Q: What is the target, and where is its site?

A: It is an S26 family signal peptidase from Streptomyces. The site is built mostly from strands, with adjoining loops and a helical stretch. All structures and binding outcomes discussed here are computed, not measured.

Q: The target sequence is: MSERGREPTAPFGVAEVSGPSMYPTLRQGDQLLVHYGARVRPGDVAVLRHPLQQDLLIVKRLVERRGGGWWVLGDNPGAEGDSRVFGAVPPELLLGRVCGRFRPRRPDQRSAAAVASWVLTAVRPVLCDRSVSRRLRAR

The starting design, a 79-residue minibinder, is: SASEEAEEEMEEIMQKLAEFLAKRGRKNPFRRRLYRYLLFFLSMLLRRLLGVESDYVPVFRERKGGRVELIYAKFLRVQ

Structure prediction before any mutation:
Amino acid sequence: MSERGREPTAPFGVAEVSGPSMYPTLRQGDQLLVHYGARVRPGDVAVLRHPLQQDLLIVKRLVERRGGGWWVLGDNPGAEGDSRVFGAVPPELLLGRVCGRFRPRRPDQRSAAAVASWVLTAVRPVLCDRSVSRRLRAR
Amino acid sequence: SASEEAEEEMEEIMQKLAEFLAKRGRKNPFRRRLYRYLLFFLSMLLRRLLGVESDYVPVFRERKGGRVELIYAKFLRVQ
Repeated sequence: MSERGREPTAPFGVAEVSGPSMYPTLRQGDQLLVHYGARVRPGDVAVLRHPLQQDLLIVKRLVERRGGGWWVLGDNPGAEGDSRVFGAVPPELLLGRVCGRFRPRRPDQRSAAAVASWVLTAVRPVLCDRSVSRRLRAR
Repeated sequence: SASEEAEEEMEEIMQKLAEFLAKRGRKNPFRRRLYRYLLFFLSMLLRRLLGVESDYVPVFRERKGGRVELIYAKFLRVQ
């Protein structure tokens, strides 16, 4: 299904992480609160449409503006599939800023203690982090 | 079905809470932002606790005049 012409009716949406590109910040199965149309700055995490695969949505960290678009990188140093491969992402492909993540309880967390621990740790903000840019420039 | 009944119960709980928090936060932008995160957190917890299996999640939207609207959002898959 093409997402062109589809416009969210709410300022927020939800997304589910598939793949390792933002590990350890985000993990497979994390569920994200996305603020559509939010102002973004270097260091923010955002959901974008992939510039070369129109049906693919990606979640990456915004590093810097380049050529009127965004240079984006995954937090996982071993992952590929970011601007190092496809270059800067045009701003019209940016869908929203990731504000928080919910990490679902694992099936083996069944005891009262495990459930309590999960309730206390399941939700975290997704913080702006400029250190990814510094690490890659020093390389 | 059991999932549909759980989703209806969750929606009822979330609607009441959203209206309560909207009243408490309408004068304070920081408080309103905090309540959006709280509502997101509670909706995710309630889904697990009540056994809701829907792909849709209620999301709080504040309308002009302080009215509260729950809108359902579908999970997008992101890589």

What do F40→M in its second helix and L76→M in its third strand do?

A: Predicted affinity falls, so the start remains the working design. Neither version is placed reliably on the target, which leaves no contacts to explain the result.

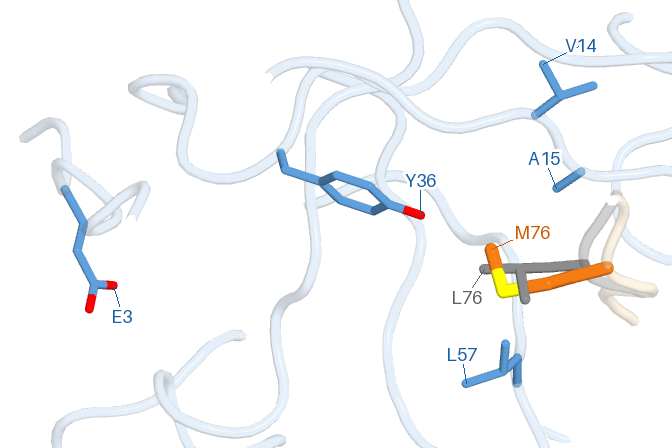
Binder L76→M with target V14, A15 and L57; the old side chain is gray, the new one orange and target residues blue. Here and below, any dashes link polar atoms that lie close in one sampled model; the text counts only contacts that most of the models share.

Q: What about M44→E, in the second helix?

A: Predicted affinity falls again, and M44 stays. A negative charge replaces a nonpolar side chain, but with the binding mode still uncertain, the cause is unclear.

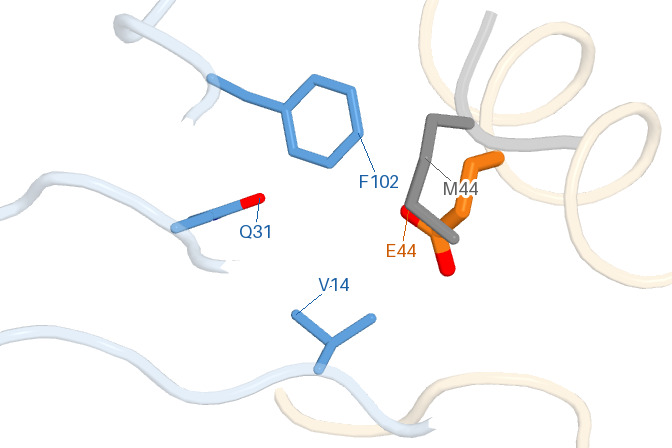
Binder M44→E with target V14, Q31 and F102.

Q: And L45→I in that helix, with F75→I in a loop?

A: Predicted affinity rises, and both enter the working design. The binder now has a well-defined placement, with I45 against target F102 and W118, and I75 against target V14. Branched hydrophobic side chains plausibly suit these nonpolar surfaces, though this round cannot separate their effects.

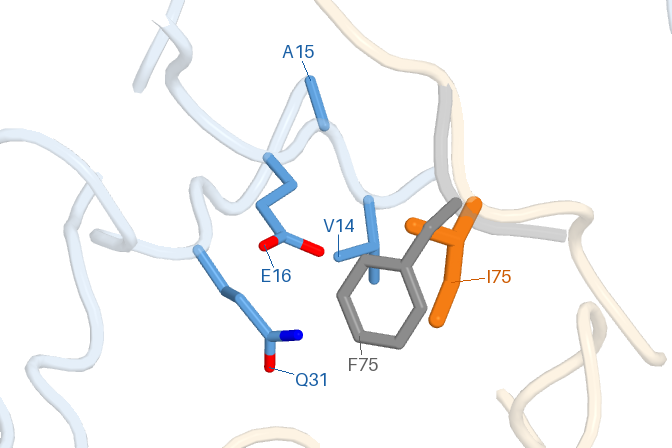
Binder F75→I with target V14, A15, E16 and Q31.

Q: Suppose the reversal I45→L comes with L76→Q?

A: Predicted affinity is about level, so neither is kept. Binder L45 still meets target F102 and W118 and adds V119. Binder Q76 loses target A15 but retains L57 and the backbone hydrogen bonds to V14 and E16. Those bonds need no particular side chain, which may explain the tolerance.

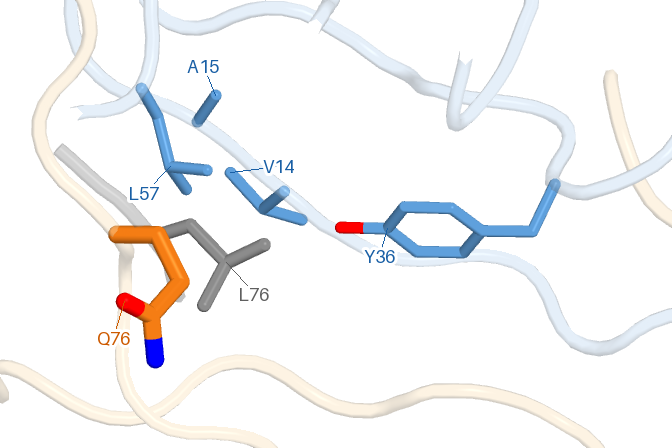
Binder L76→Q with target V14, A15, Y36 and L57.

Q: How does R48→Q, in the second helix, fare?

A: It raises predicted affinity and is kept. The arginine only grazes target P104 and R105, whereas glutamine rests against both, reaches W118 and hydrogen-bonds to the R105 backbone. Removing a positive charge beside a target arginine may also help. Elsewhere, binder I75 gains target E16.

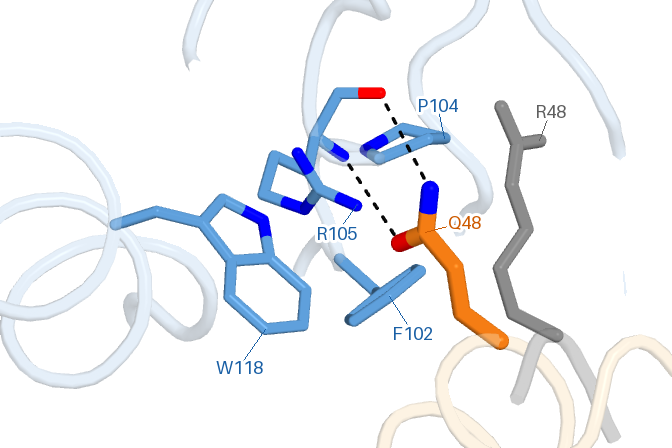
Binder R48→Q with target F102, P104, R105 and W118.

Q: And R61→K, in the first strand?

A: Predicted affinity hardly moves, and R61 stays. The arginine has no consistent target contact at this stage, and lysine, with the same charge, merely brushes target T9 and P11.

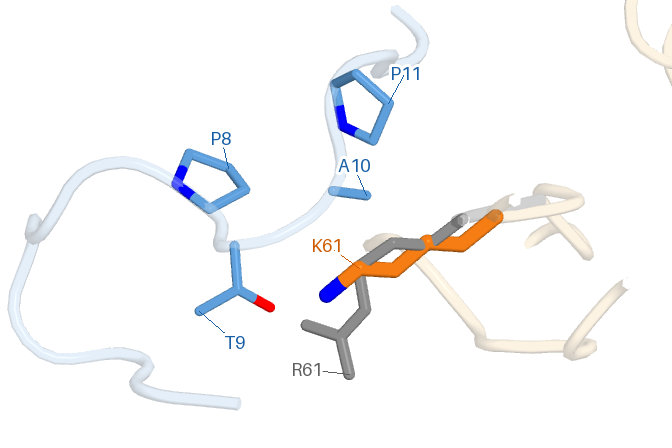
Binder R61→K with target P8, T9, A10 and P11.

Q: What follows from V78→F, in the third strand?

A: A sharp fall in predicted affinity, so V78 stays. Valine nestles among target A15, V17, V47, L57, I58 and V59, with backbone hydrogen bonds to E16 and S18. Phenylalanine loses those bonds and target V17, V47 and I58, while binder Q79 loses its backbone bond to target L57. The ring is probably too bulky and pries the strands apart.

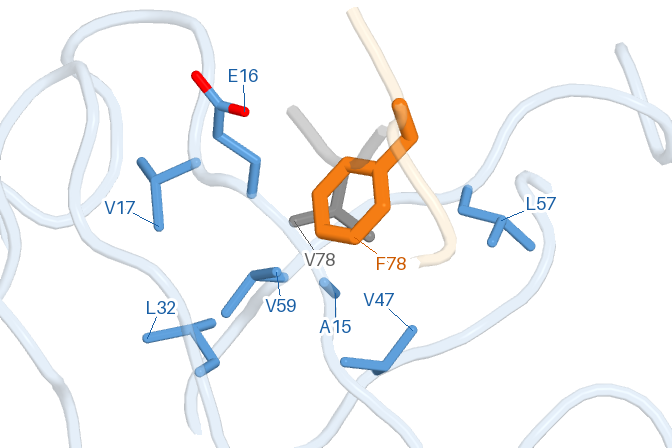
Binder V78→F with target A15, V17, V47, L57 and V59.

Q: What about Q48→Y, with V57→E in the first strand and A73→L in the second?

A: Predicted affinity falls steeply, and all three are dropped. Binder Y48 makes new hydrogen bonds, including to the backbone of target A114 and V115, and L73 skims target R6. However, the binder shifts, and its F41 loses target G100 and F102. Binder E57 bonds to the backbone of target V14 but puts a charge beside that nonpolar residue. The shift or the charge could outweigh the added bonds.

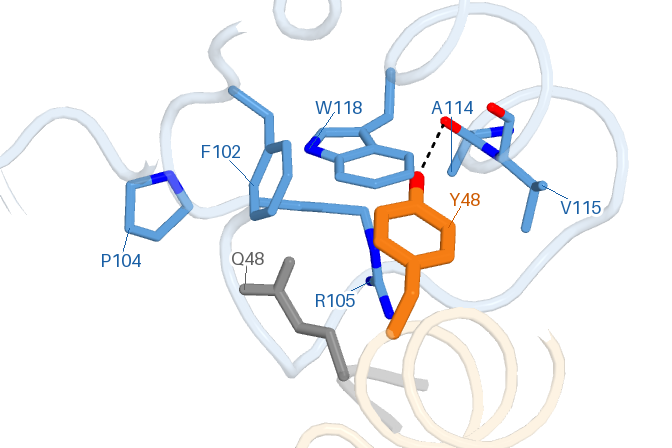
Binder Q48→Y with target R105, A114, V115 and W118.

Q: And Y37→I in the second helix, with E62→I in the first strand?

A: Together they raise predicted affinity and carry forward. Binder I37 keeps the tyrosine's contacts with target F12 and L33 but loses C99, and position 62 has no steady partner either way. The contacts do not explain the gain.

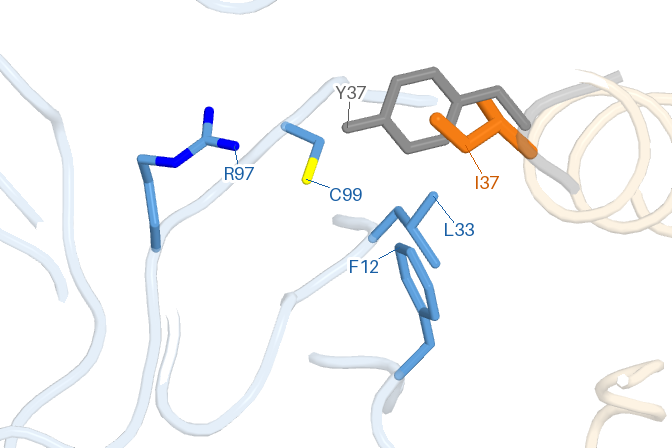
Binder Y37→I with target F12, L33, R97 and C99.

Q: What does R36→A do in the second helix?

A: Predicted affinity rises, and A36 joins the working design. Arginine leans on target F12, which alanine scarcely reaches. Binder R33 now lies against target H35, and binder I75 and L76 gain target A15, although I75 loses target V14. Shedding bulk or charge may let the neighbors settle better.

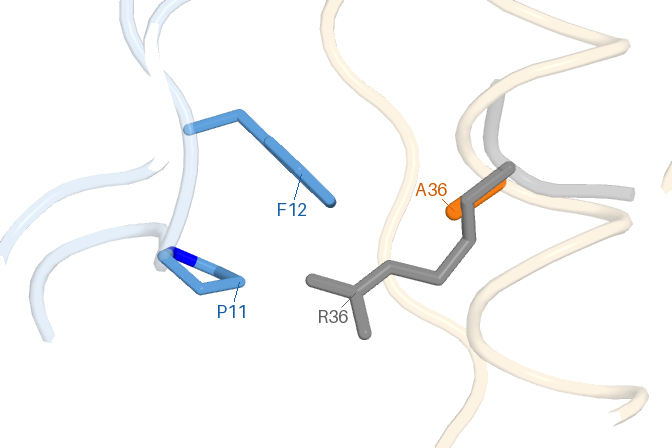
Binder R36→A with target P11 and F12.

Q: How about L34→P in that helix, with F60→L in the first strand?

A: This round brings a large fall in predicted affinity, and neither is kept. Neither position steadily contacts the target, before or after, yet binder R33, F41 and I45 lose packing with target H35, R101 and V123, respectively. Proline may distort the helix, though F60→L could also disturb the fold.

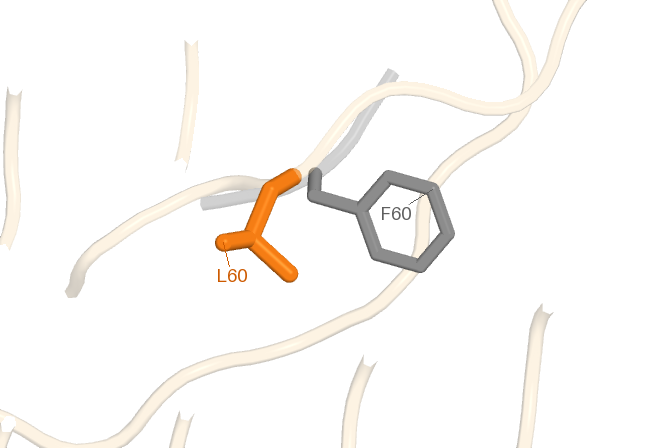
Binder F60→L, with no target residue close enough to draw.

Q: And F41→Q, also in the second helix?

A: Predicted affinity falls sharply, so F41 stays. Its ring spans target L33, G100, R101, F102 and V123, while glutamine retains only V123. A polar amide seems a poor replacement on this largely hydrophobic patch.

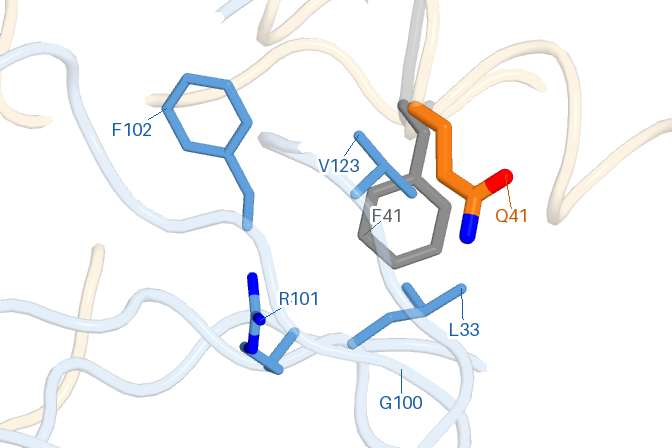
Binder F41→Q with target L33, G100, R101, F102 and V123.

Q: What of F40→L and L76→K, with L70→M in the second strand?

A: Predicted affinity falls, leaving the working design unchanged. Binder position 40 still meets target V14 and L33, and position 70 stays off the interface. Binder K76 keeps the backbone bonds but loses target A15. Helix packing with target H35, R101 and V123 also slips, which may matter, but no single substitution can be blamed.

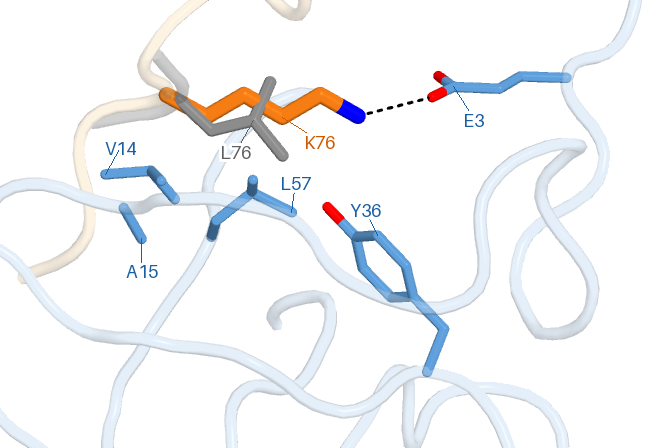
Binder L76→K with target V14, A15, Y36 and L57.

Q: And R33→L in the second helix, K64→P in a loop, and A73→K?

A: Predicted affinity rises, and all three are adopted. Binder L33 gives up arginine's hydrogen bond to target H35 but lies against both H35 and F12, rings that plausibly suit leucine. Binder K73 gains glancing contacts with target A10, F12, V14 and Y36, and position 64 remains unengaged. Their separate contributions are unknown.

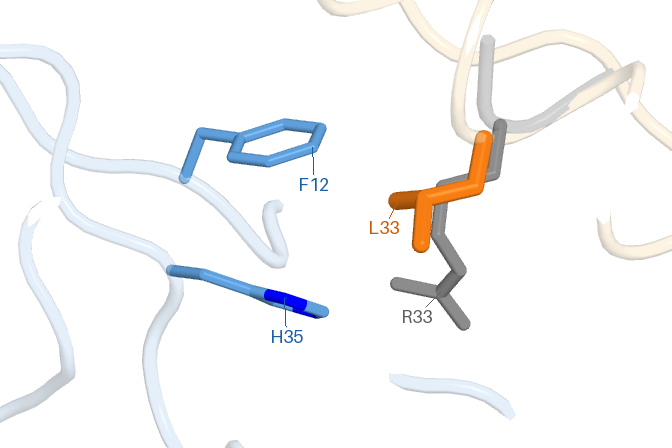
Binder R33→L with target F12 and H35.

Q: What happens with I71→V, in the second strand?

A: Predicted affinity holds roughly steady, and I71 stays. The shorter valine loses target A10, while binder K73 gains a hydrogen bond to the backbone of target F12, perhaps offsetting the loss.

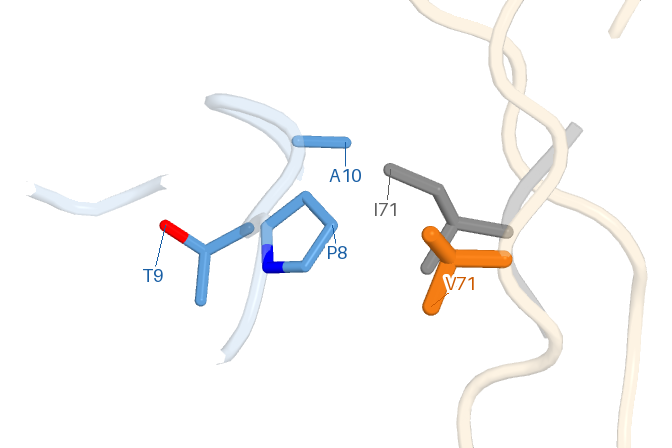
Binder I71→V with target P8, T9 and A10.

Q: And A36→W?

A: Predicted affinity falls, so alanine stays. Tryptophan presses on target F12 and L33, but binder L33, I37 and F41 lose target H35, F12 and R101, respectively. Since arginine also does worse than alanine, bulk here probably hinders the neighbors.

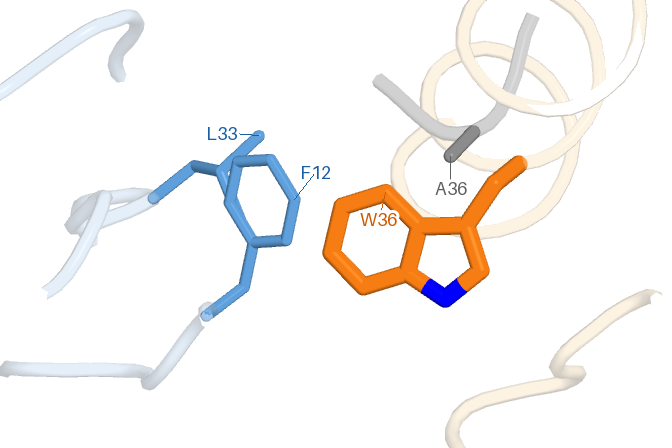
Binder A36→W with target F12 and L33.

Q: Which design is best overall?

A: The working design carrying R33→L, R36→A, Y37→I, L45→I, R48→Q, E62→I, K64→P, A73→K and F75→I. Its predicted affinity is far above the start's, and its interface is modelled with confidence.

Its sequence is: SASEEAEEEMEEIMQKLAEFLAKRGRKNPFRRLLYAILLFFLSMILRQLLGVESDYVPVFRIRPGGRVELIYKKILRVQ

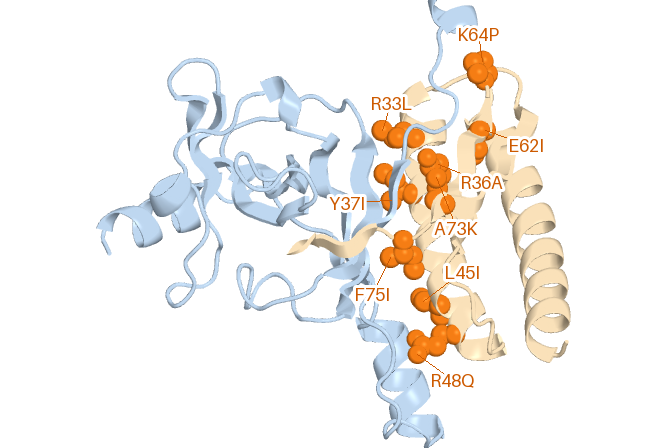
The final complex, with the target pale blue, the binder pale orange and side chains that differ from the start as orange spheres.

Q: What does this target want from a binder?

A: The predictions favor a hydrophobic helix face and a strand paired with the target's backbone. On the helix, binder L33, I37 and F40 cover target F12, V14, L33 and H35, aromatic F41 fills the patch around target F102, and binder M44, I45 and L49 extend across target F102 and W118. Small alanine is favored at binder position 36, and neutral, hydrogen-bonding glutamine at 48.

In the strand, binder L76, V78 and Q79 supply backbone hydrogen bonds, with a compact hydrophobic side chain favored at 78. Binder R63 and R77 add salt bridges to target E7 and E16, though no round tests them.

The predictions disfavor bulk at binder positions 36 and 78, a polar amide at 41 and arginine at 48. Less certainly, they argue against negative charge at 44 or 57 and proline within the binding helix.